The target was a TY-Chap N-terminal domain-containing protein from Micrococcales. Its site comprised the face of a β-sheet, the surrounding loops and a short helical segment.

Target sequence: MTDPWGATRVELERRLRSLLTGQALVLSEPDSEASASPRGFFARRGRRPVPVRYVQFLRLEDALVVECVSDAYWPSMATEQKAELVAAGWHEPNTLREYPTENLVRSFDLEAAPDAAVAAVRALITLGCDPGSRWTWAEIVD

The starting design was a 64-residue minibinder with three helices: RRRVYFLLAALFRMLLHFPNYSPEEILEALRRRIDELSDEEREEFYRRAEEIIRKYEEKRRRRQ

Here is the predicted structure of the unmutated complex.
Amino acid sequence: MTDPWGATRVELERRLRSLLTGQALVLSEPDSEASASPRGFFARRGRRPVPVRYVQFLRLEDALVVECVSDAYWPSMATEQKAELVAAGWHEPNTLREYPTENLVRSFDLEAAPDAAVAAVRALITLGCDPGSRWTWAEIVD
Amino acid sequence: RRRVYFLLAALFRMLLHFPNYSPEEILEALRRRIDELSDEEREEFYRRAEEIIRKYEEKRRRRQ
Repeated sequence: MTDPWGATRVELERRLRSLLTGQALVLSEPDSEASASPRGFFARRGRRPVPVRYVQFLRLEDALVVECVSDAYWPSMATEQKAELVAAGWHEPNTLREYPTENLVRSFDLEAAPDAAVAAVRALITLGCDPGSRWTWAEIVD
Repeated sequence: RRRVYFLLAALFRMLLHFPNYSPEEILEALRRRIDELSDEEREEFYRRAEEIIRKYEEKRRRRQ
């Protein structure tokens, strides 16, 4: 296998299949102790944390909803990176009426966990991420 | 019900990525969206958020 993201994709798929309704999984690139400063509230607090790149999955009753960090939280995002994500099918922030978010978002049928995993990996590649990073895997279980 | 799930996921993600802010500060950042919930949804949100915050703070103590 020559795919450097293959292990990540397989692990994502496995975890997505085990999510239950209302549960979420976040895959984050570790970074400095400083965090990204989102526009608005945190920007006025004076701290300038270094942003992290991430994808998030939320299991709903009838869908898997995937978010990819946007320039609202990772200000280093290039215009070209955002455009590439949109061209790949990601919706721009706050353009889905039923899922308001400052991130880029896609929705998949529950049976399409493999497609969601592929989409997330491709997004991380578009953002310039390294598969060898010390990725953090965090879950909300309820 | 979906709105509660969306907001809980946002809370969790913010707790993970903004370790320099207290849970109270993060909840304040989400207040506008919390206020848009129905009374029933808001009650469910705070109940579940309390558990997420507790688990997160427990993990932070272990990582000292």

All structures and binding effects described here were computed, and experiments would be needed to confirm them. Each design added mutations to the template, meaning the best binder up to that point.

The first design had leucine in place of Phe6, tyrosine in place of Phe18 and arginine in place of Glu51. Judged against the starting template, its predicted hold was firmer. In helix 1, Leu6 kept target Leu58 and Tyr99 but gave up Leu60, while the loop residue Tyr18 moved from target Pro38 and Phe42 to Pro49. In helix 3, Arg51 grazed target Asp142, whose charge may suit arginine better than glutamate. No mutation could be credited alone, and this design became the template.

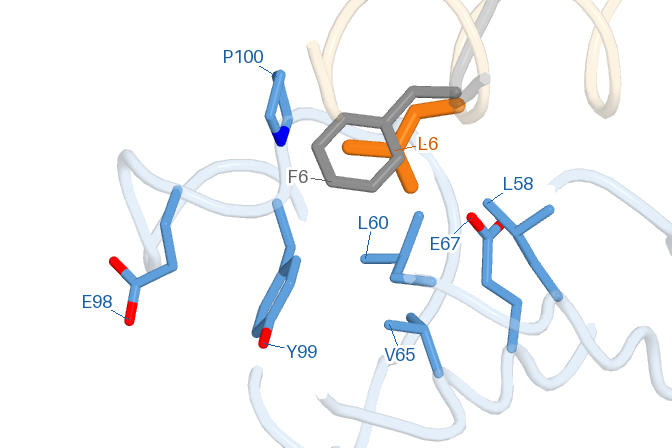
Leucine in place of Phe6 near target Leu58 and Tyr99, with the old side chain gray, the new one orange and target residues blue. These views use one predicted model apiece and draw its polar contacts as dashes; a bond that most other predictions lack is treated as absent in the text.

With proline in place of Arg2, alanine in place of Leu16 and glycine in place of Asn20, the binder was predicted to bind far more loosely. Arg2 had lain against target Leu60, Glu98 and Tyr99, and Leu16 against Val26 and Ala138. The variant could not be placed reliably, leaving the cause unresolved.

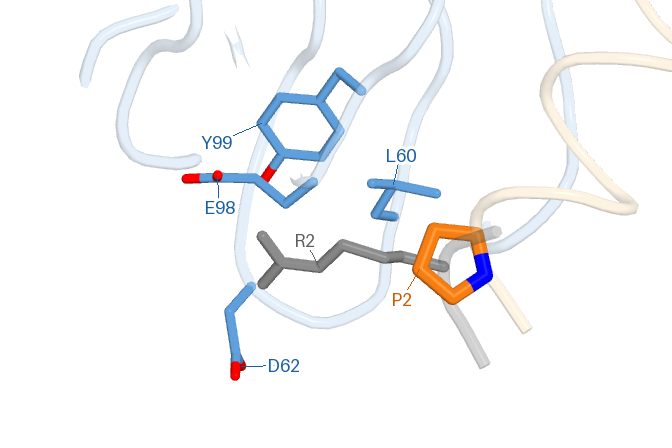
Proline in place of Arg2, near target Leu60, Glu98 and Tyr99.

The computed effect of tyrosine in place of Phe12, lysine in place of Arg13, glutamate in place of Arg33 and arginine in place of Lys55 was strongly negative. Lys13 kept the salt bridge to target Glu67 but lost arginine's hydrogen bonds to Tyr54 and Gln56, perhaps because an amine cannot span as many partners as a guanidinium group. Glu33, in helix 2, could not donate a hydrogen bond to the backbone of target Pro100, and Tyr12 lost target Val26 and Glu139.

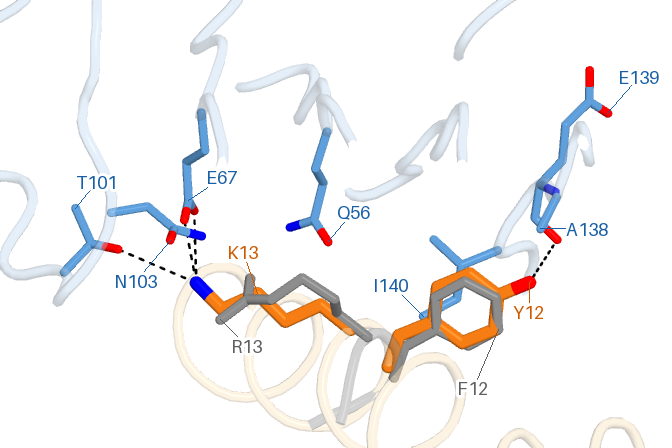
Lysine in place of Arg13 and tyrosine in place of Phe12, near target Gln56, Glu67 and Ile140.

Carrying tyrosine in place of Arg2, serine in place of Leu16 and phenylalanine in place of Tyr18, the binder was predicted to bind much worse than the template. No dependable complex emerged, so the loss could not be traced to any one position.

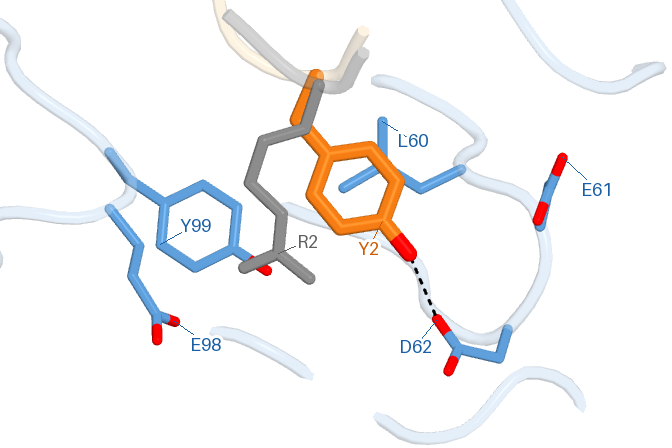
Tyrosine in place of Arg2, near target Leu60, Glu98 and Tyr99.

A design with aspartate in place of Leu6, lysine in place of Tyr18 and histidine in place of Arg33 was expected to associate far less readily. Its position on the target was uncertain. Charges had replaced the side chains facing target Leu58, Tyr99 and Pro49, and shielding them from water may have been costly.

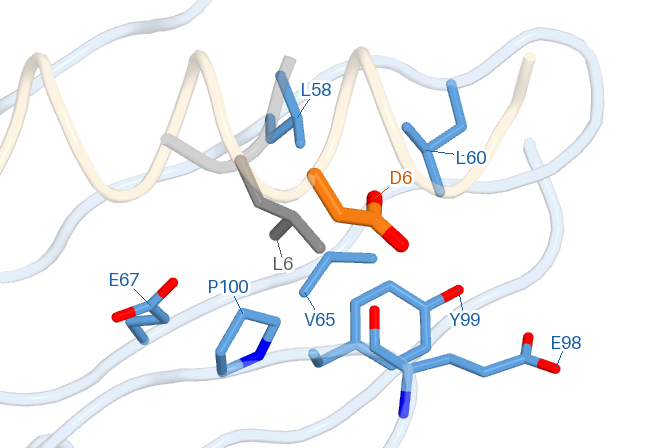
Aspartate in place of Leu6, near target Leu58, Glu67 and Tyr99.

With arginine in place of Tyr5, glutamate in place of Arg13, histidine in place of Leu16 and asparagine in place of His17, the modelled hold was much looser. No trustworthy arrangement was found, although repulsion between binder Glu13 and target Glu67 was a plausible contributor.

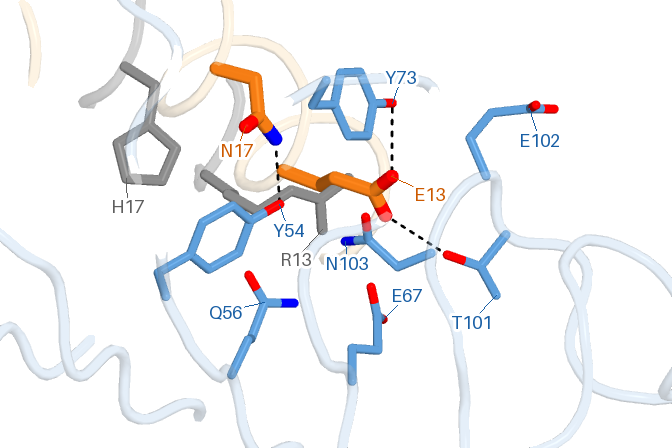
Glutamate in place of Arg13 and asparagine in place of His17, near target Tyr54, Gln56 and Glu67.

Given valine in place of Arg13, asparagine in place of His17 and leucine in place of Tyr18, the binder was predicted to bind more loosely. Asn17 preserved the hydrogen bond to target Ser28. Val13 rested against target Val26, Tyr54 and Gln56 but could offer neither hydrogen bonds nor a salt bridge, and Leu18 lost target Pro49. Either loss could have mattered.

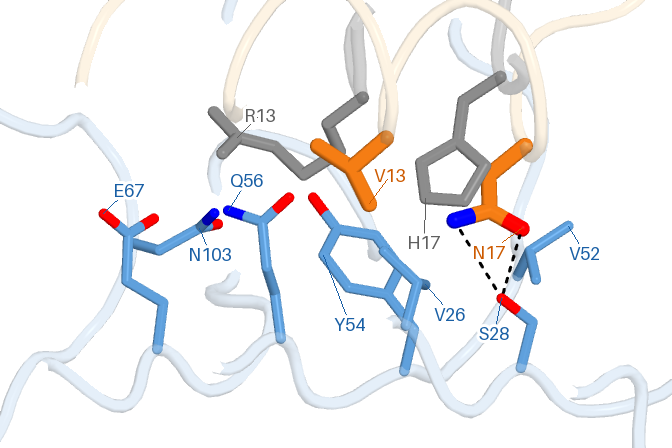
Asparagine in place of His17 and valine in place of Arg13, near target Ser28, Tyr54 and Gln56.

The predicted effect of aspartate in place of Tyr5, leucine in place of His17 and arginine in place of Lys55 was roughly neutral, and the template was kept. Asp5 retained target Leu58 and Leu60 but lost Thr21 and Gly22. Leu17 stayed against target Val52 and Tyr54 without bonding to Ser28, suggesting that nonpolar contact could suffice there. Arg55 preserved lysine's hydrogen bond to the backbone of target Val141.

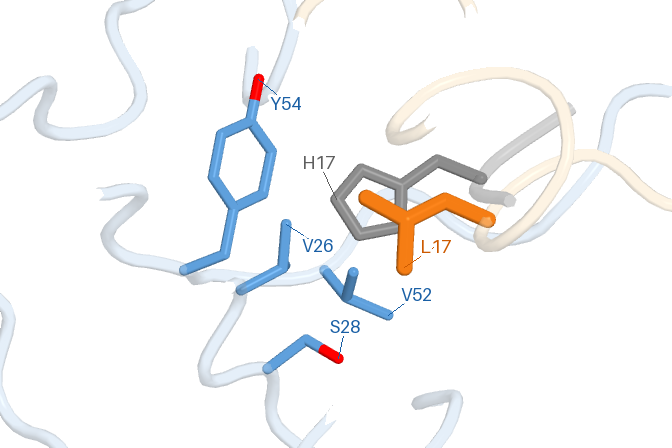
Leucine in place of His17, near target Ser28, Val52 and Tyr54.

Carrying valine in place of Tyr5, threonine in place of Arg13, phenylalanine in place of His17 and methionine in place of Tyr18, the binder was computed to bind far worse. Thr13 hydrogen-bonded to target Gln56 but lost the bridge to Glu67. Broader contact by Phe17, now reaching target Val26 and Val50, evidently did not offset the combined changes.

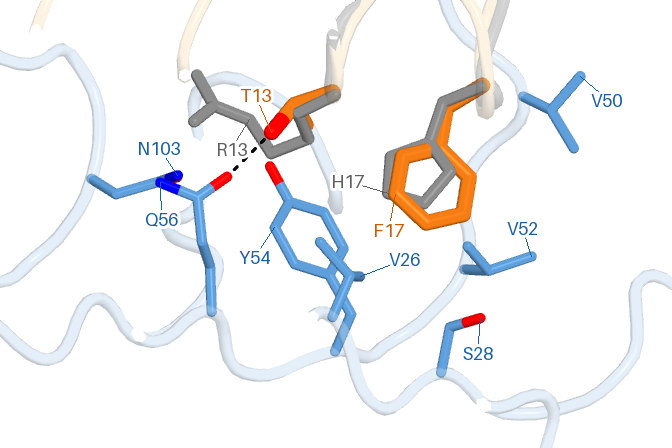
Phenylalanine in place of His17 and threonine in place of Arg13, near target Val26, Tyr54 and Gln56.

A design with phenylalanine in place of Arg2, arginine in place of Leu6 and glutamate in place of Arg48 was expected to associate about as readily as the template, which stayed. Phe2 kept only target Leu60, and Glu48 lost the salt bridge to target Asp142. Arg6 left target Leu58 but lay along Tyr99 and hydrogen-bonded to the Pro100 backbone, possibly compensating.

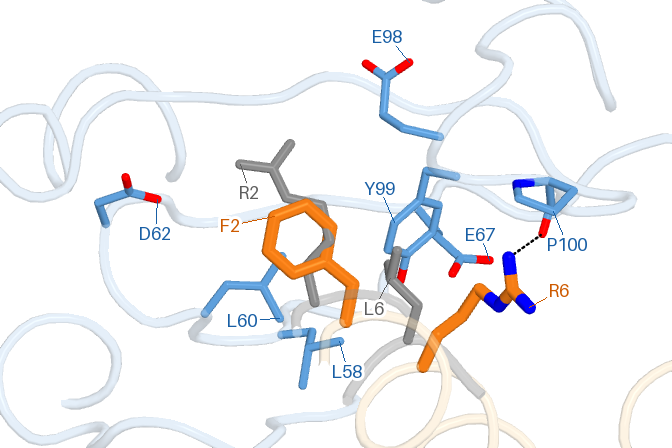
Arginine in place of Leu6 and phenylalanine in place of Arg2, near target Leu60, Tyr99 and Pro100.

With threonine in place of Arg2, alanine in place of Phe12, arginine in place of Leu16 and arginine in place of Lys55, the predicted hold was firmer than the template's. Thr2 kept only target Tyr99, Ala12 only Ile140 and Arg16 only Ala138, while Arg55 maintained the bond to Val141. Binder Arg3 newly met target Pro100, but the mostly reduced contacts did not explain the gain. This design became the template.

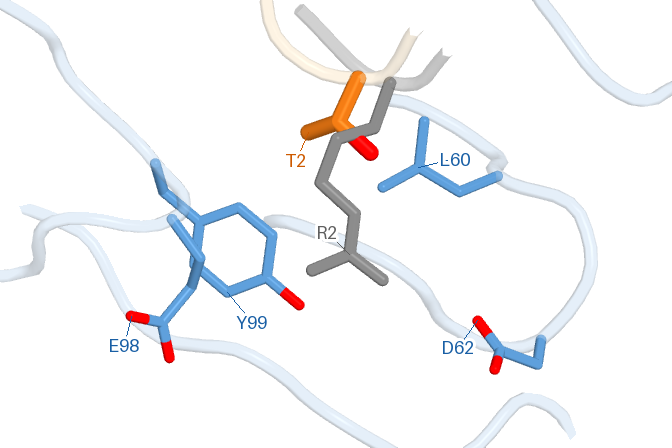
Threonine in place of Arg2, near target Leu60 and Tyr99.

Once given tyrosine in place of Arg3, glutamine in place of Met14 and glycine in place of Asn20, the binder was predicted to bind much more loosely. It settled differently on the target, with Tyr3 only skimming target Pro100 and the polar Gln14 retaining little of methionine's contact with target Tyr73. Gly20 lost a backbone hydrogen bond to target Arg47, perhaps through added loop flexibility.

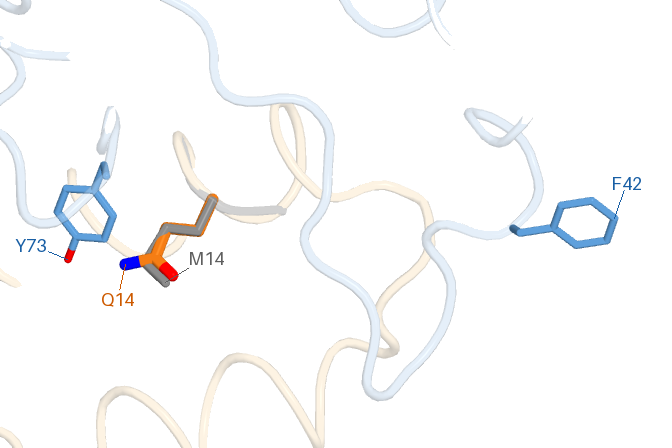
Glutamine in place of Met14, near target Phe42 and Tyr73.

The modelled effect of lysine in place of Arg3, tryptophan in place of Tyr18 and tyrosine in place of Glu28 was strongly negative. No credible placement resulted. In this template, Tyr18 touched target Phe42 and Pro49, where a larger ring might not have fitted. Binder Glu28 had made no lasting target contact.

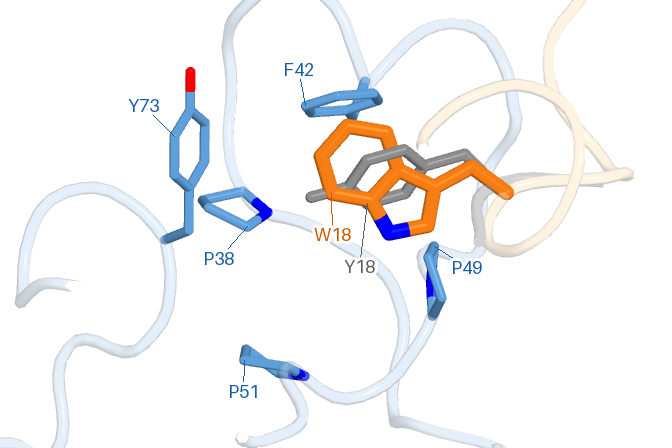
Tryptophan in place of Tyr18, near target Phe42 and Pro49.

Carrying aspartate in place of Tyr5, alanine in place of Arg16, leucine in place of His17 and valine in place of Ile26, the binder was predicted to bind much like the template, which was retained. Asp5 touched only target Leu60, Ala16 lost target Ala138, and Val26 remained off the interface. Leu17 again met target Val52 and Tyr54, and binder Arg13 regained a bridge to target Glu67, absent in this template. Position 16 thus appeared not to need a large side chain here.

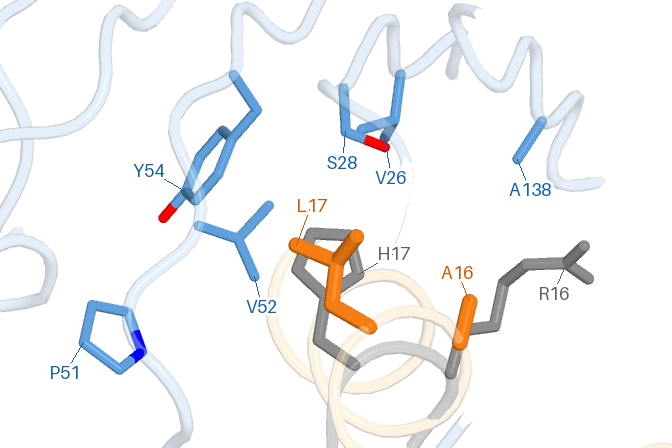
Leucine in place of His17 and alanine in place of Arg16, near target Val52, Tyr54 and Ala138.

A design with phenylalanine in place of Tyr5, asparagine in place of Arg13 and isoleucine in place of Arg32 was expected to associate far less readily. Its bound geometry was unreliable. Isoleucine could not reproduce the salt bridge from Arg32, in helix 2, to target Glu102, and asparagine probably lacked the reach to bond to both target Tyr54 and Gln56.

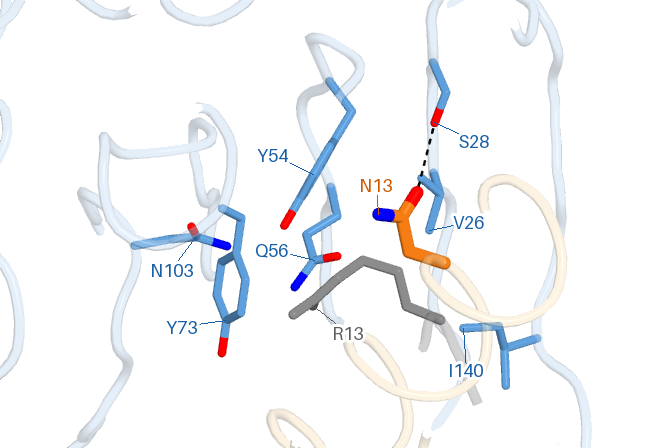
Asparagine in place of Arg13, near target Val26, Tyr54 and Gln56.

With tyrosine in place of Arg3, glycine in place of Leu6 and lysine in place of Arg32, the computed hold was far looser. Tyr3 gained a hydrogen bond to the backbone of target Arg97, but Gly6 scarcely reached target Leu58 and Tyr99 and may have destabilized helix 1. Lys32, despite its charge, did not keep the bridge to target Glu102.

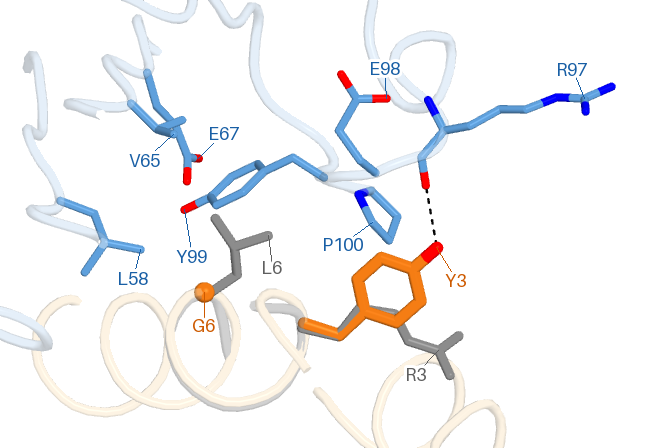
Glycine in place of Leu6 and tyrosine in place of Arg3, near target Leu58, Tyr99 and Pro100.

Given methionine in place of Ala9, glutamine in place of Glu28, lysine in place of Arg32 and leucine in place of Arg48, the binder was predicted to bind far more loosely. Met9 pressed against target Ala24 and Leu58, and its bulk may have displaced helix 1, since the binder moved and residues 2, 3 and 6 each lost contact with part of the site. The salt bridges from positions 32 and 48 to target Glu102 and Asp142 also disappeared.

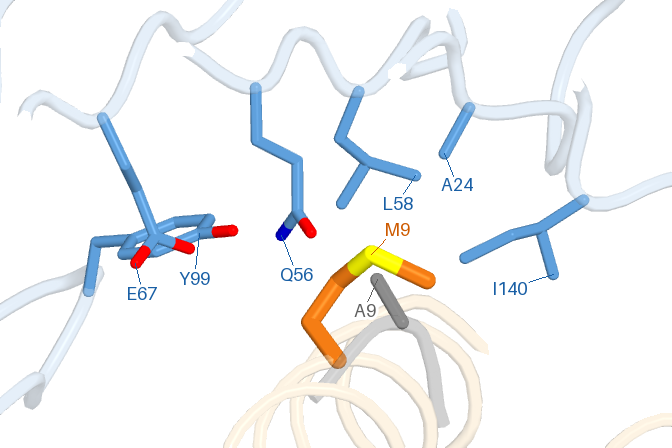
Methionine in place of Ala9, near target Ala24, Gln56 and Leu58.

The predicted effect of tyrosine in place of Arg3, aspartate in place of Asn20, methionine in place of Glu28 and lysine in place of Arg48 was strongly negative. Contacts with target Pro100, Arg47 and Asp142 were at stake, but the complex was too uncertain to show which had suffered.

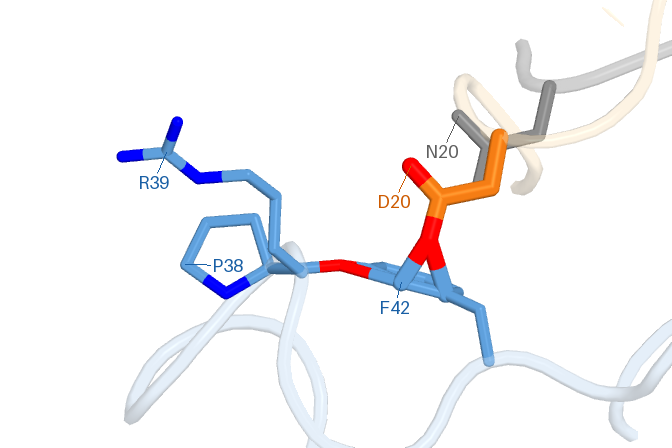
Aspartate in place of Asn20, near target Pro38, Arg39 and Phe42.

The best design overall was the eleventh, which combined Thr2, Ala12, Arg16 and Arg55 with the earlier Leu6, Tyr18 and Arg51. Its interface was modelled with confidence, and it was predicted to bind better than the start: RTRVYLLLAALARMLRHYPNYSPEEILEALRRRIDELSDEEREEFYRRAERIIRRYEEKRRRRQ

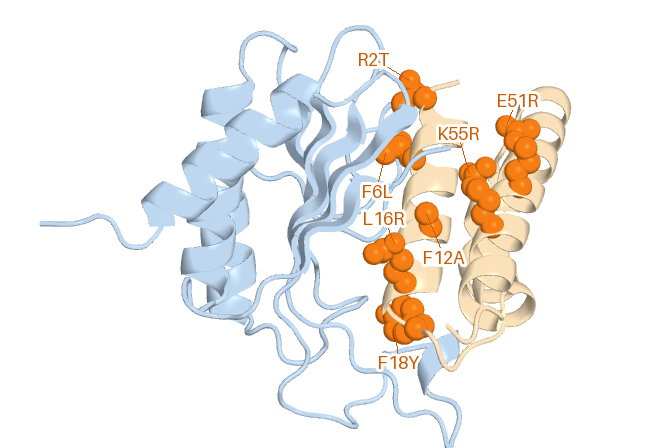
The final complex, with the target pale blue, the binder pale orange and side chains that differ from the start as orange spheres.

The predictions favored a binder that laid helix 1 across the target's sheet, with arginine at position 13 hydrogen-bonding to target Tyr54 and Gln56 near Glu67. Every design that replaced it fared worse. They also favored leucine at 6 against target Leu58 and Tyr99, where arginine was tolerated, small residues at 9 and 12, methionine at 14 against target Tyr73, and histidine or leucine at 17 beside target Tyr54. Positions 2, 5 and 16 accepted varied side chains in some combinations.

Around this helix, the predictions favored Tyr18 against target Phe42 and Pro49, Asn20 beside target Arg47, and arginines at 3, 32 and 33 facing target Pro100 and Glu102. Basic residues in helix 3 suited target Val141 and Asp142, although the bridge from Arg48 was dispensable in one design. They argued against aspartate or glycine at 6, methionine at 9, glycine at 20, and lysine as a substitute for arginine at 3, 13 or 32. Because mutations always came in groups, each of these preferences remained an inference.